User: The target is the SecDF P1 head subdomain-containing protein from Stenotrophomonas.

Target sequence: MDVRLSAVDVAGKDAGVPWQDEWLTLRQPPIANSADIADVRAVPDGNGLTVLQIRYRPEAHRRIHDGTAALVGQRIAISVDGRVVTVATVQGPFSESMGLSGLPGKDEARELARHITGK

Starting minibinder: SSEDEYFFRRFSVSVYDKNGNEFIMNIPLYIPKGASEEEIWEILKKIAEEKGYKLFLFADSSSYLPKQ

Structure prediction before any mutation:
């Protein structure tokens, strides 16, 4: 399972990876990849939505912190096997985890977590 | 044509509390169709600050379900 956390740029039509009605270039090298992920969990938020939390291994925390600090005001993407599954805007550095919300149910969130982790 | 259309959007907002603990909020908003990323961030930041949190990441969470 090839999971990447990458800075993104807008690409020309059909030149990048699609996301909604955009085309995106995933900037190389990725900030983090599958080897950097310690765990993925799906947790209900009490409003009928589920939070998917990606936790990173401590060995990657400095690289992720420095990479995200350099990207304040810019976008990052999570991709799985080359497919963009989310895009988020960085407003401060982070290192330990990141979260995704708005999934319609716990089964969908668990499936995505298994897909990301290979578990 | 004197006002933009408003859309209901859901945002995943990652925040730190005063002790540095991270957690995630889901914030639904009605926003003008043409709102910029900066406008959205300012709204979300204000909501987070009113609760005593510091926003570090946000995403439109309405549409990123995996495809089989």

Model: Every structure and every effect on binding described here is a computed prediction, not a measurement.

User: What does the binder mutation L57->Q do in the first trial?

Model: It is predicted to be harmful. L57, on the binder's third strand, rests against a hydrophobic patch formed by the target's I76, A88, V90, F94 and M98. With glutamine, the binder has no reliable placement, probably because a polar amide is costly to bury there. The starting design remains the baseline.

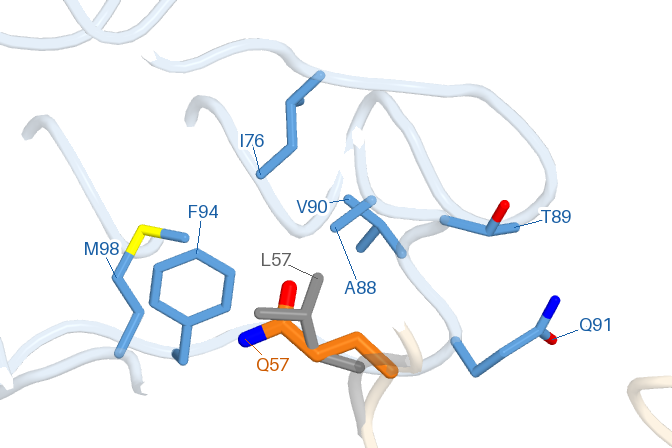
L57->Q overlaid on the earlier pose near target I76, V90 and F94, with the old side chain gray, the new one orange and target residues blue. Only one of the repeated predictions is pictured each time, with dashes for its possible hydrogen bonds; the text counts only contacts that most of the models share.

User: What about E22->Q/D60->H?

Model: Predicted affinity is lower. E22, on the binder's second strand, hydrogen-bonds to target S97, while D60, on its third, has no lasting partner. The variant's pose is too uncertain to show new contacts, and neither mutation can be singled out.

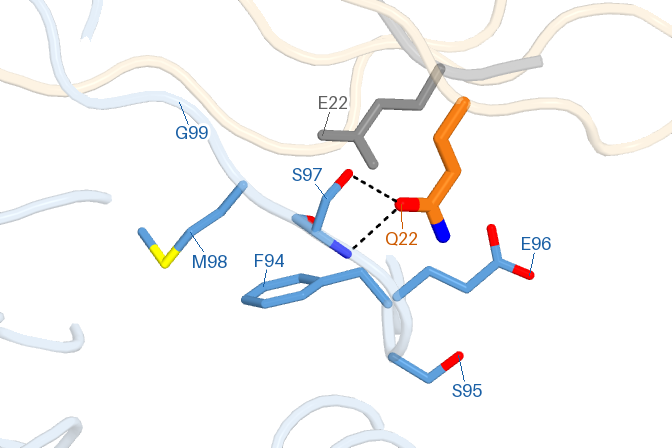
E22->Q beside target E96, S97 and M98.

User: And E22->L/Y64->D?

Model: This pair is less likely to bind, by the model. Leucine cannot make the side-chain hydrogen bond to target S97, and aspartate removes a ring in the binder's loop that lies against target W19 and S101. Either loss could matter, but no dependable pose emerges.

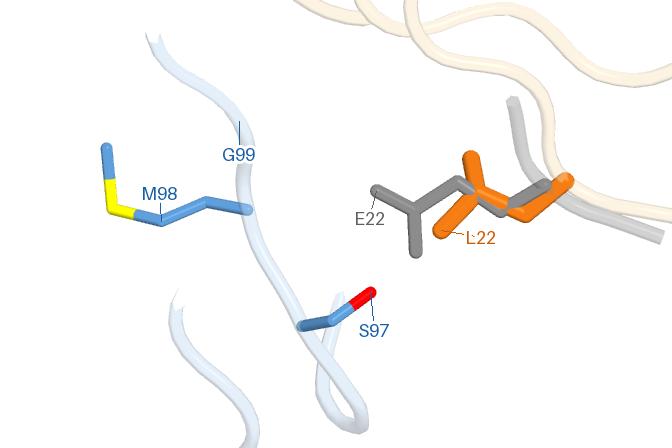
E22->L overlaid on the earlier pose by target S97, M98 and G99.

User: What happens with I24->Y?

Model: The modelled interface improves greatly. On the binder's second strand, isoleucine touches target V51 and G99. Tyrosine keeps those contacts, reaches target V43, D45, Q53 and M98, and hydrogen-bonds to Q53. Binder N26 also gains a backbone hydrogen bond with target N47. A broad ring with a polar tip seems to suit this partly hydrophobic, partly polar surface. This becomes the baseline.

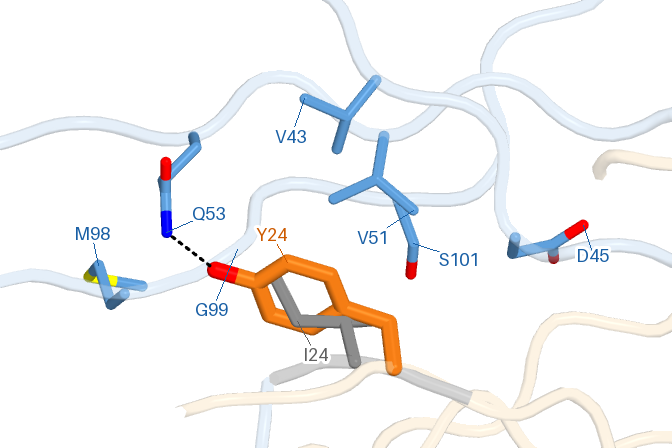
I24->Y among target V43, D45, V51, Q53 and M98.

User: From there, how does Y24->L/L55->Q fare?

Model: Predicted affinity is far lower. Leucine lacks the ring that covers the surface around target V51 and the hydroxyl that can bond to Q53. Binder L55, on the third strand, leans on target Q91 in the baseline. Losing the tyrosine is a plausible cause, but the mutations come together and the variant cannot be placed with confidence.

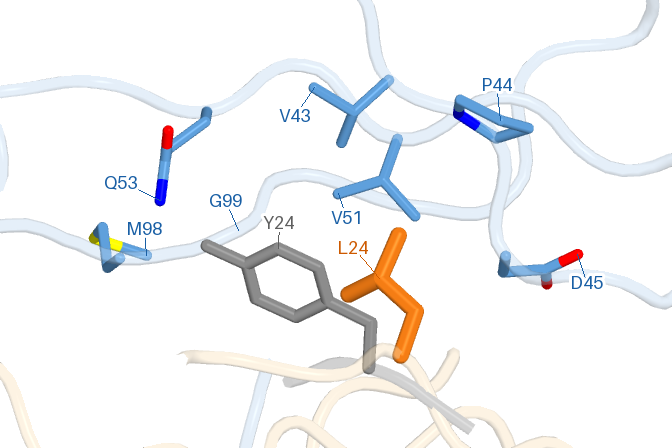
Y24->L overlaid on the earlier pose near target V51, Q53 and M98.

User: What about E22->R/W41->F/L65->F?

Model: Together they are predicted to be very harmful. Arginine reverses the charge next to target S97. Phenylalanine at 41, in the binder's helix, cannot make tryptophan's hydrogen bond to target Q91. The binder's loop residue L65 only grazes target L49 beforehand. Without a trustworthy pose, the cause stays unresolved.

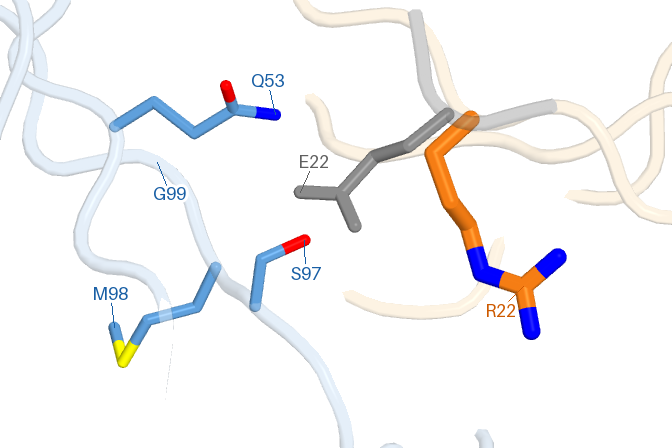
E22->R overlaid on the earlier pose by target Q53 and S97.

User: And E22->H/N26->H/W41->Q?

Model: The modelled interface deteriorates. Yet each new residue keeps the old contacts: binder H22 bonds to target S97, and binder Q41 to target Q91. H26, on the binder's second strand, still touches target N47 and L49, with a backbone hydrogen bond to N47. The contacts do not explain this result.

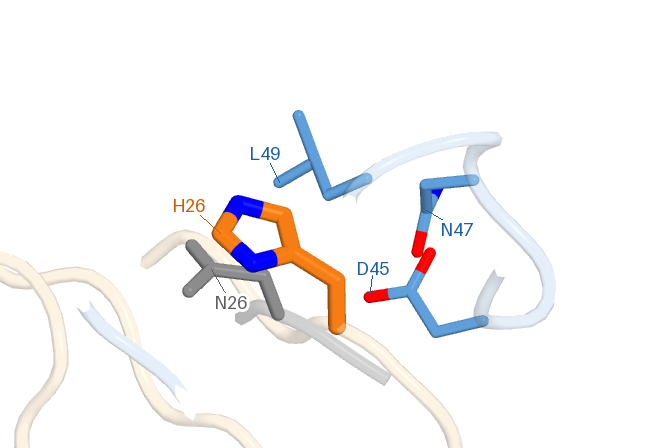
N26->H near target D45, N47 and L49.

User: What does E22->D do alone?

Model: It is predicted to be harmful. Aspartate still hydrogen-bonds to target S97, but no longer packs against it, and its negative charge lies near target E96. Binder Y24 also loses its contact with target V43 and its bond to Q53, and binder N26 its backbone bond with target N47. Since the charge is unchanged, glutamate's extra reach may be what matters.

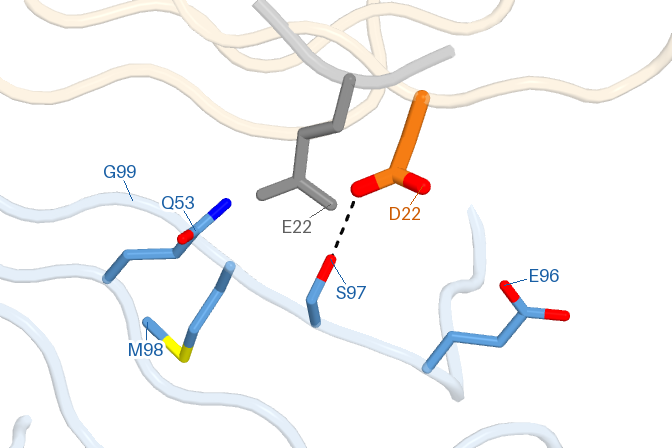
E22->D beside target Q53, E96 and S97.

User: How does the trial of W41->F/L55->I/S62->T turn out?

Model: Predicted affinity is higher, and all three mutations join the baseline. Binder F41 and I55 both rest on target Q91, as their predecessors do, although tryptophan's hydrogen bond is gone. Position 62, in a binder loop, has no steady contact either way. Elsewhere, binder S12 now touches target S101, while binder Y24 leaves target M98. No single mutation can take the credit, but the bond from position 41 appears dispensable.

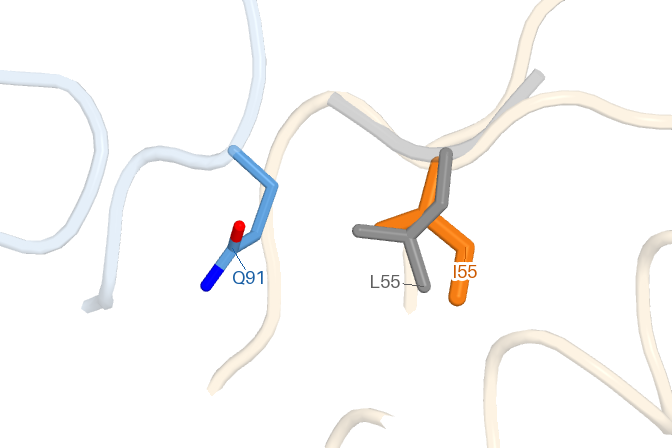
L55->I next to target Q91.

User: What about E22->H/Y64->P?

Model: The binder is much less likely to bind, by the model. H22 keeps the hydrogen bond to target S97 and settles against E96, while proline gives up the tyrosine's contact with target P104. Proline also restricts the backbone and may reshape the binder's loop, though its effect cannot be separated from the histidine's.

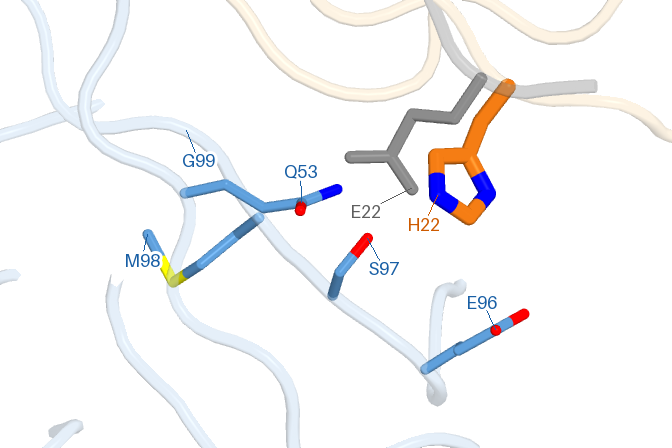
E22->H near target E96, S97 and M98.

User: And F41->H/L57->E?

Model: The modelled interface deteriorates sharply, leaving no reliable pose. Histidine puts a more polar ring where binder F41 meets target Q91. Glutamate puts a charge where binder L57 meets target I76, A88, V90 and M98. Burying that charge is the likelier problem, given that glutamine alone at 57 is already unfavorable.

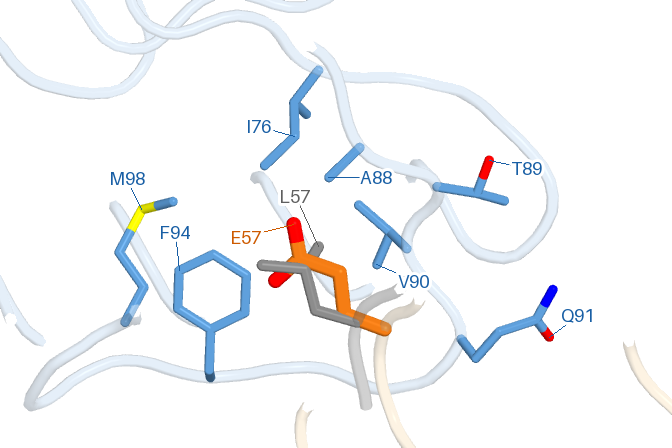
L57->E overlaid on the earlier pose among target I76, A88, V90 and M98.

User: What comes of S14->N/F58->Y?

Model: The pair is predicted to be helpful and is carried forward. On the binder's first strand, S14 only brushes target G99, whereas the longer asparagine packs there and hydrogen-bonds to its backbone. On the third strand, binder Y58 keeps phenylalanine's backbone pairing with target T89 and its packing on T89 and Q91.

Binder S12 gains a bond to the backbone of target S101. Binder Y24 trades contact with target V43 and D45 for M98 and a bond to S97, and binder N26 loses its backbone bond with target N47. The new contacts point toward N14, but no trial isolates it.

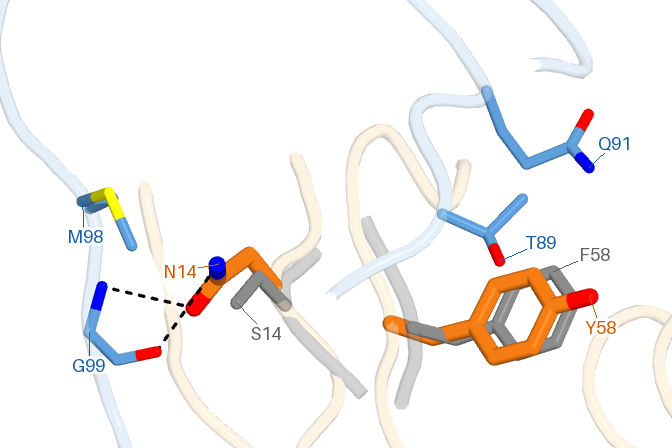
S14->N/F58->Y with target T89, Q91, M98 and G99.

User: How about Y16->H/L57->A/S61->D?

Model: Predicted affinity is much lower. Alanine at 57 only skims target T89, V90 and Q91, giving up leucine's hydrophobic packing. On the binder's first strand, H16 touches target F94 in place of tyrosine's bond to the P93 backbone. Binder S12 loses its packing and backbone bond with target S101, and binder Y24 its bond to target Q53.

New polar contacts do not compensate, including a hydrogen bond from the binder's loop residue D61 to target S101 and a salt bridge from binder R10 to target D45. The uncovered hydrophobic patch probably contributes to the drop.

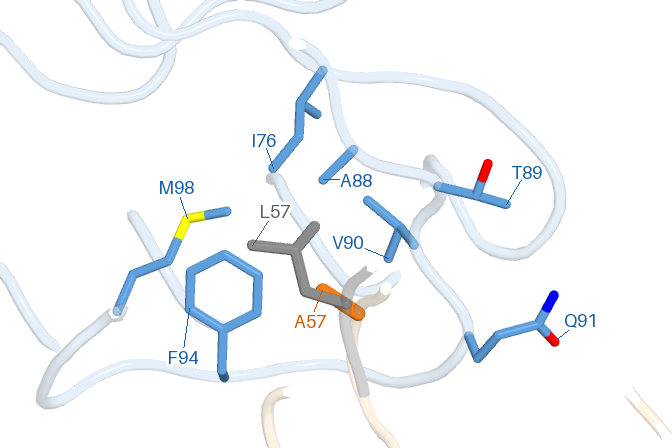
L57->A among target I76, A88, V90, F94 and M98.

User: What does D4->N/S61->D/S63->Y do?

Model: This variant is less likely to bind, by the model. All three positions lie in binder loops, and residue 4 has no stable contact before or after. D61 sits more closely on target S101 than serine does, and Y63 makes a contact with target Q20 that the baseline lacks. However, binder S12 stops packing on S101, and binder Y24 leaves target Q53 and bonds to S101. These shifts on the strands may outweigh the added loop contacts.

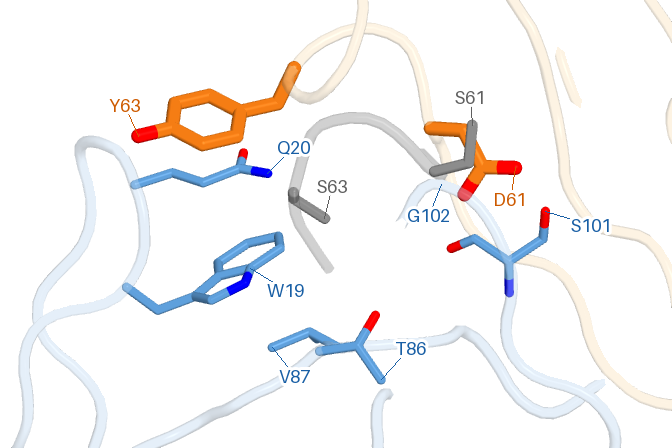
S61->D/S63->Y near target W19, Q20 and S101.

User: And V13->M/E22->T?

Model: The modelled interface deteriorates. On the binder's first strand, methionine loses valine's faint contact with target S101. Threonine keeps the bond to target S97 and removes the negative charge near E96, and binder S63 gains a bond to target Q20. But binder Y24 again switches its bond from target Q53 to S101, while binder S12 loses its packing and backbone bond there. That rearrangement may be the cost, with either mutation responsible.

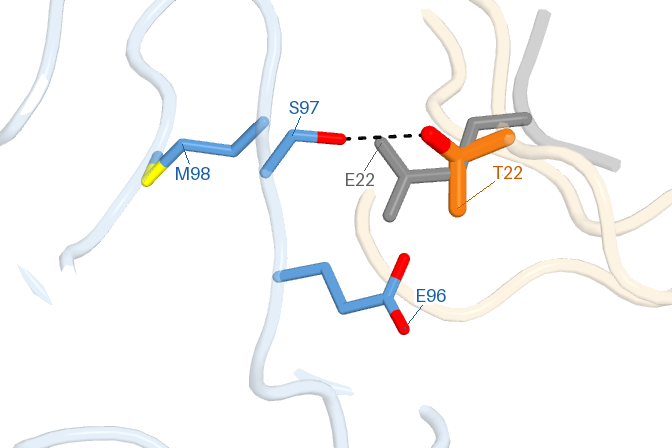
E22->T beside target E96, S97 and M98.

User: What about S12->M/F56->I/L57->E?

Model: These are predicted to be very harmful, and the binder's position becomes uncertain. Methionine removes a first-strand hydroxyl where binder S12 bonds to target G99 and S101. Isoleucine removes the ring of binder F56, a third-strand residue that lies on target G92 and F94 and pairs with the Q91 and G92 backbone. Glutamate again brings charge to the hydrophobic patch. Each could contribute.

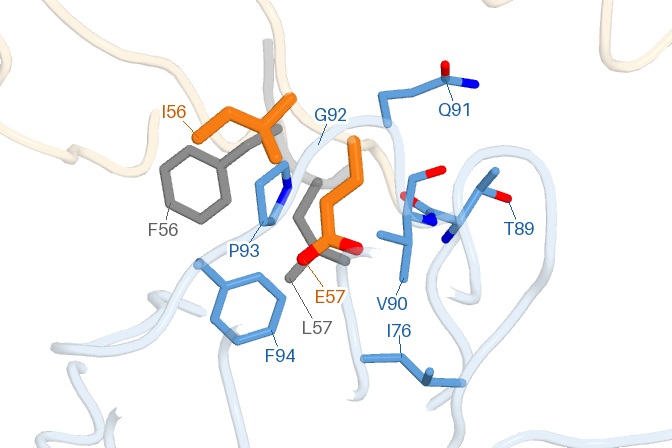
F56->I/L57->E overlaid on the earlier pose near target V90, G92 and F94.

User: Which design is best overall?

Model: The baseline carrying S14->N/I24->Y/W41->F/L55->I/F58->Y/S62->T. Its predicted affinity is far higher than the starting design's, and its interface is modelled with confidence.

Final sequence: SSEDEYFFRRFSVNVYDKNGNEFYMNIPLYIPKGASEEEIFEILKKIAEEKGYKIFLYADSTSYLPKQ

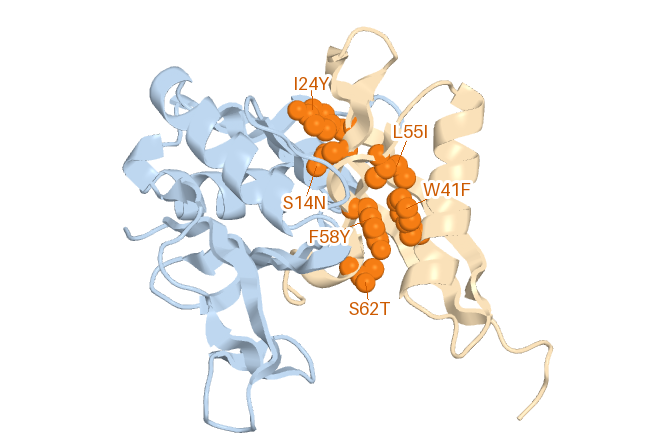
The whole final complex, with the target pale blue, the binder pale orange and side chains that differ from the start as orange spheres.

User: What does this target want from a binder?

Model: The predictions favor a strand that pairs, through binder positions 56 and 58, with the backbone of target T89, Q91 and G92. Both positions are aromatic in the best design. Between them, leucine at 57 covers the hydrophobic patch around target V90 and F94. Every variant with a polar, charged or smaller residue there fares worse, though only glutamine is tested alone.

They also favor tyrosine at binder position 24, the clearest single gain, with its ring on target V51 and G99 and a hydrogen bond to Q53. Nearby, small polar side chains at binder 12 and 14 bond to the target backbone at G99 and S101. Glutamate remains the preferred choice at binder 22, bonding to target S97 despite the nearby E96, although most alternatives come with other mutations. Around target Q91, nonpolar packing from binder 41 and 55 appears sufficient.

The predictions argue against shortening binder E22 and, more tentatively, against replacing the ring of binder Y64 or adding loop contacts at the expense of those made by binder S12 and Y24.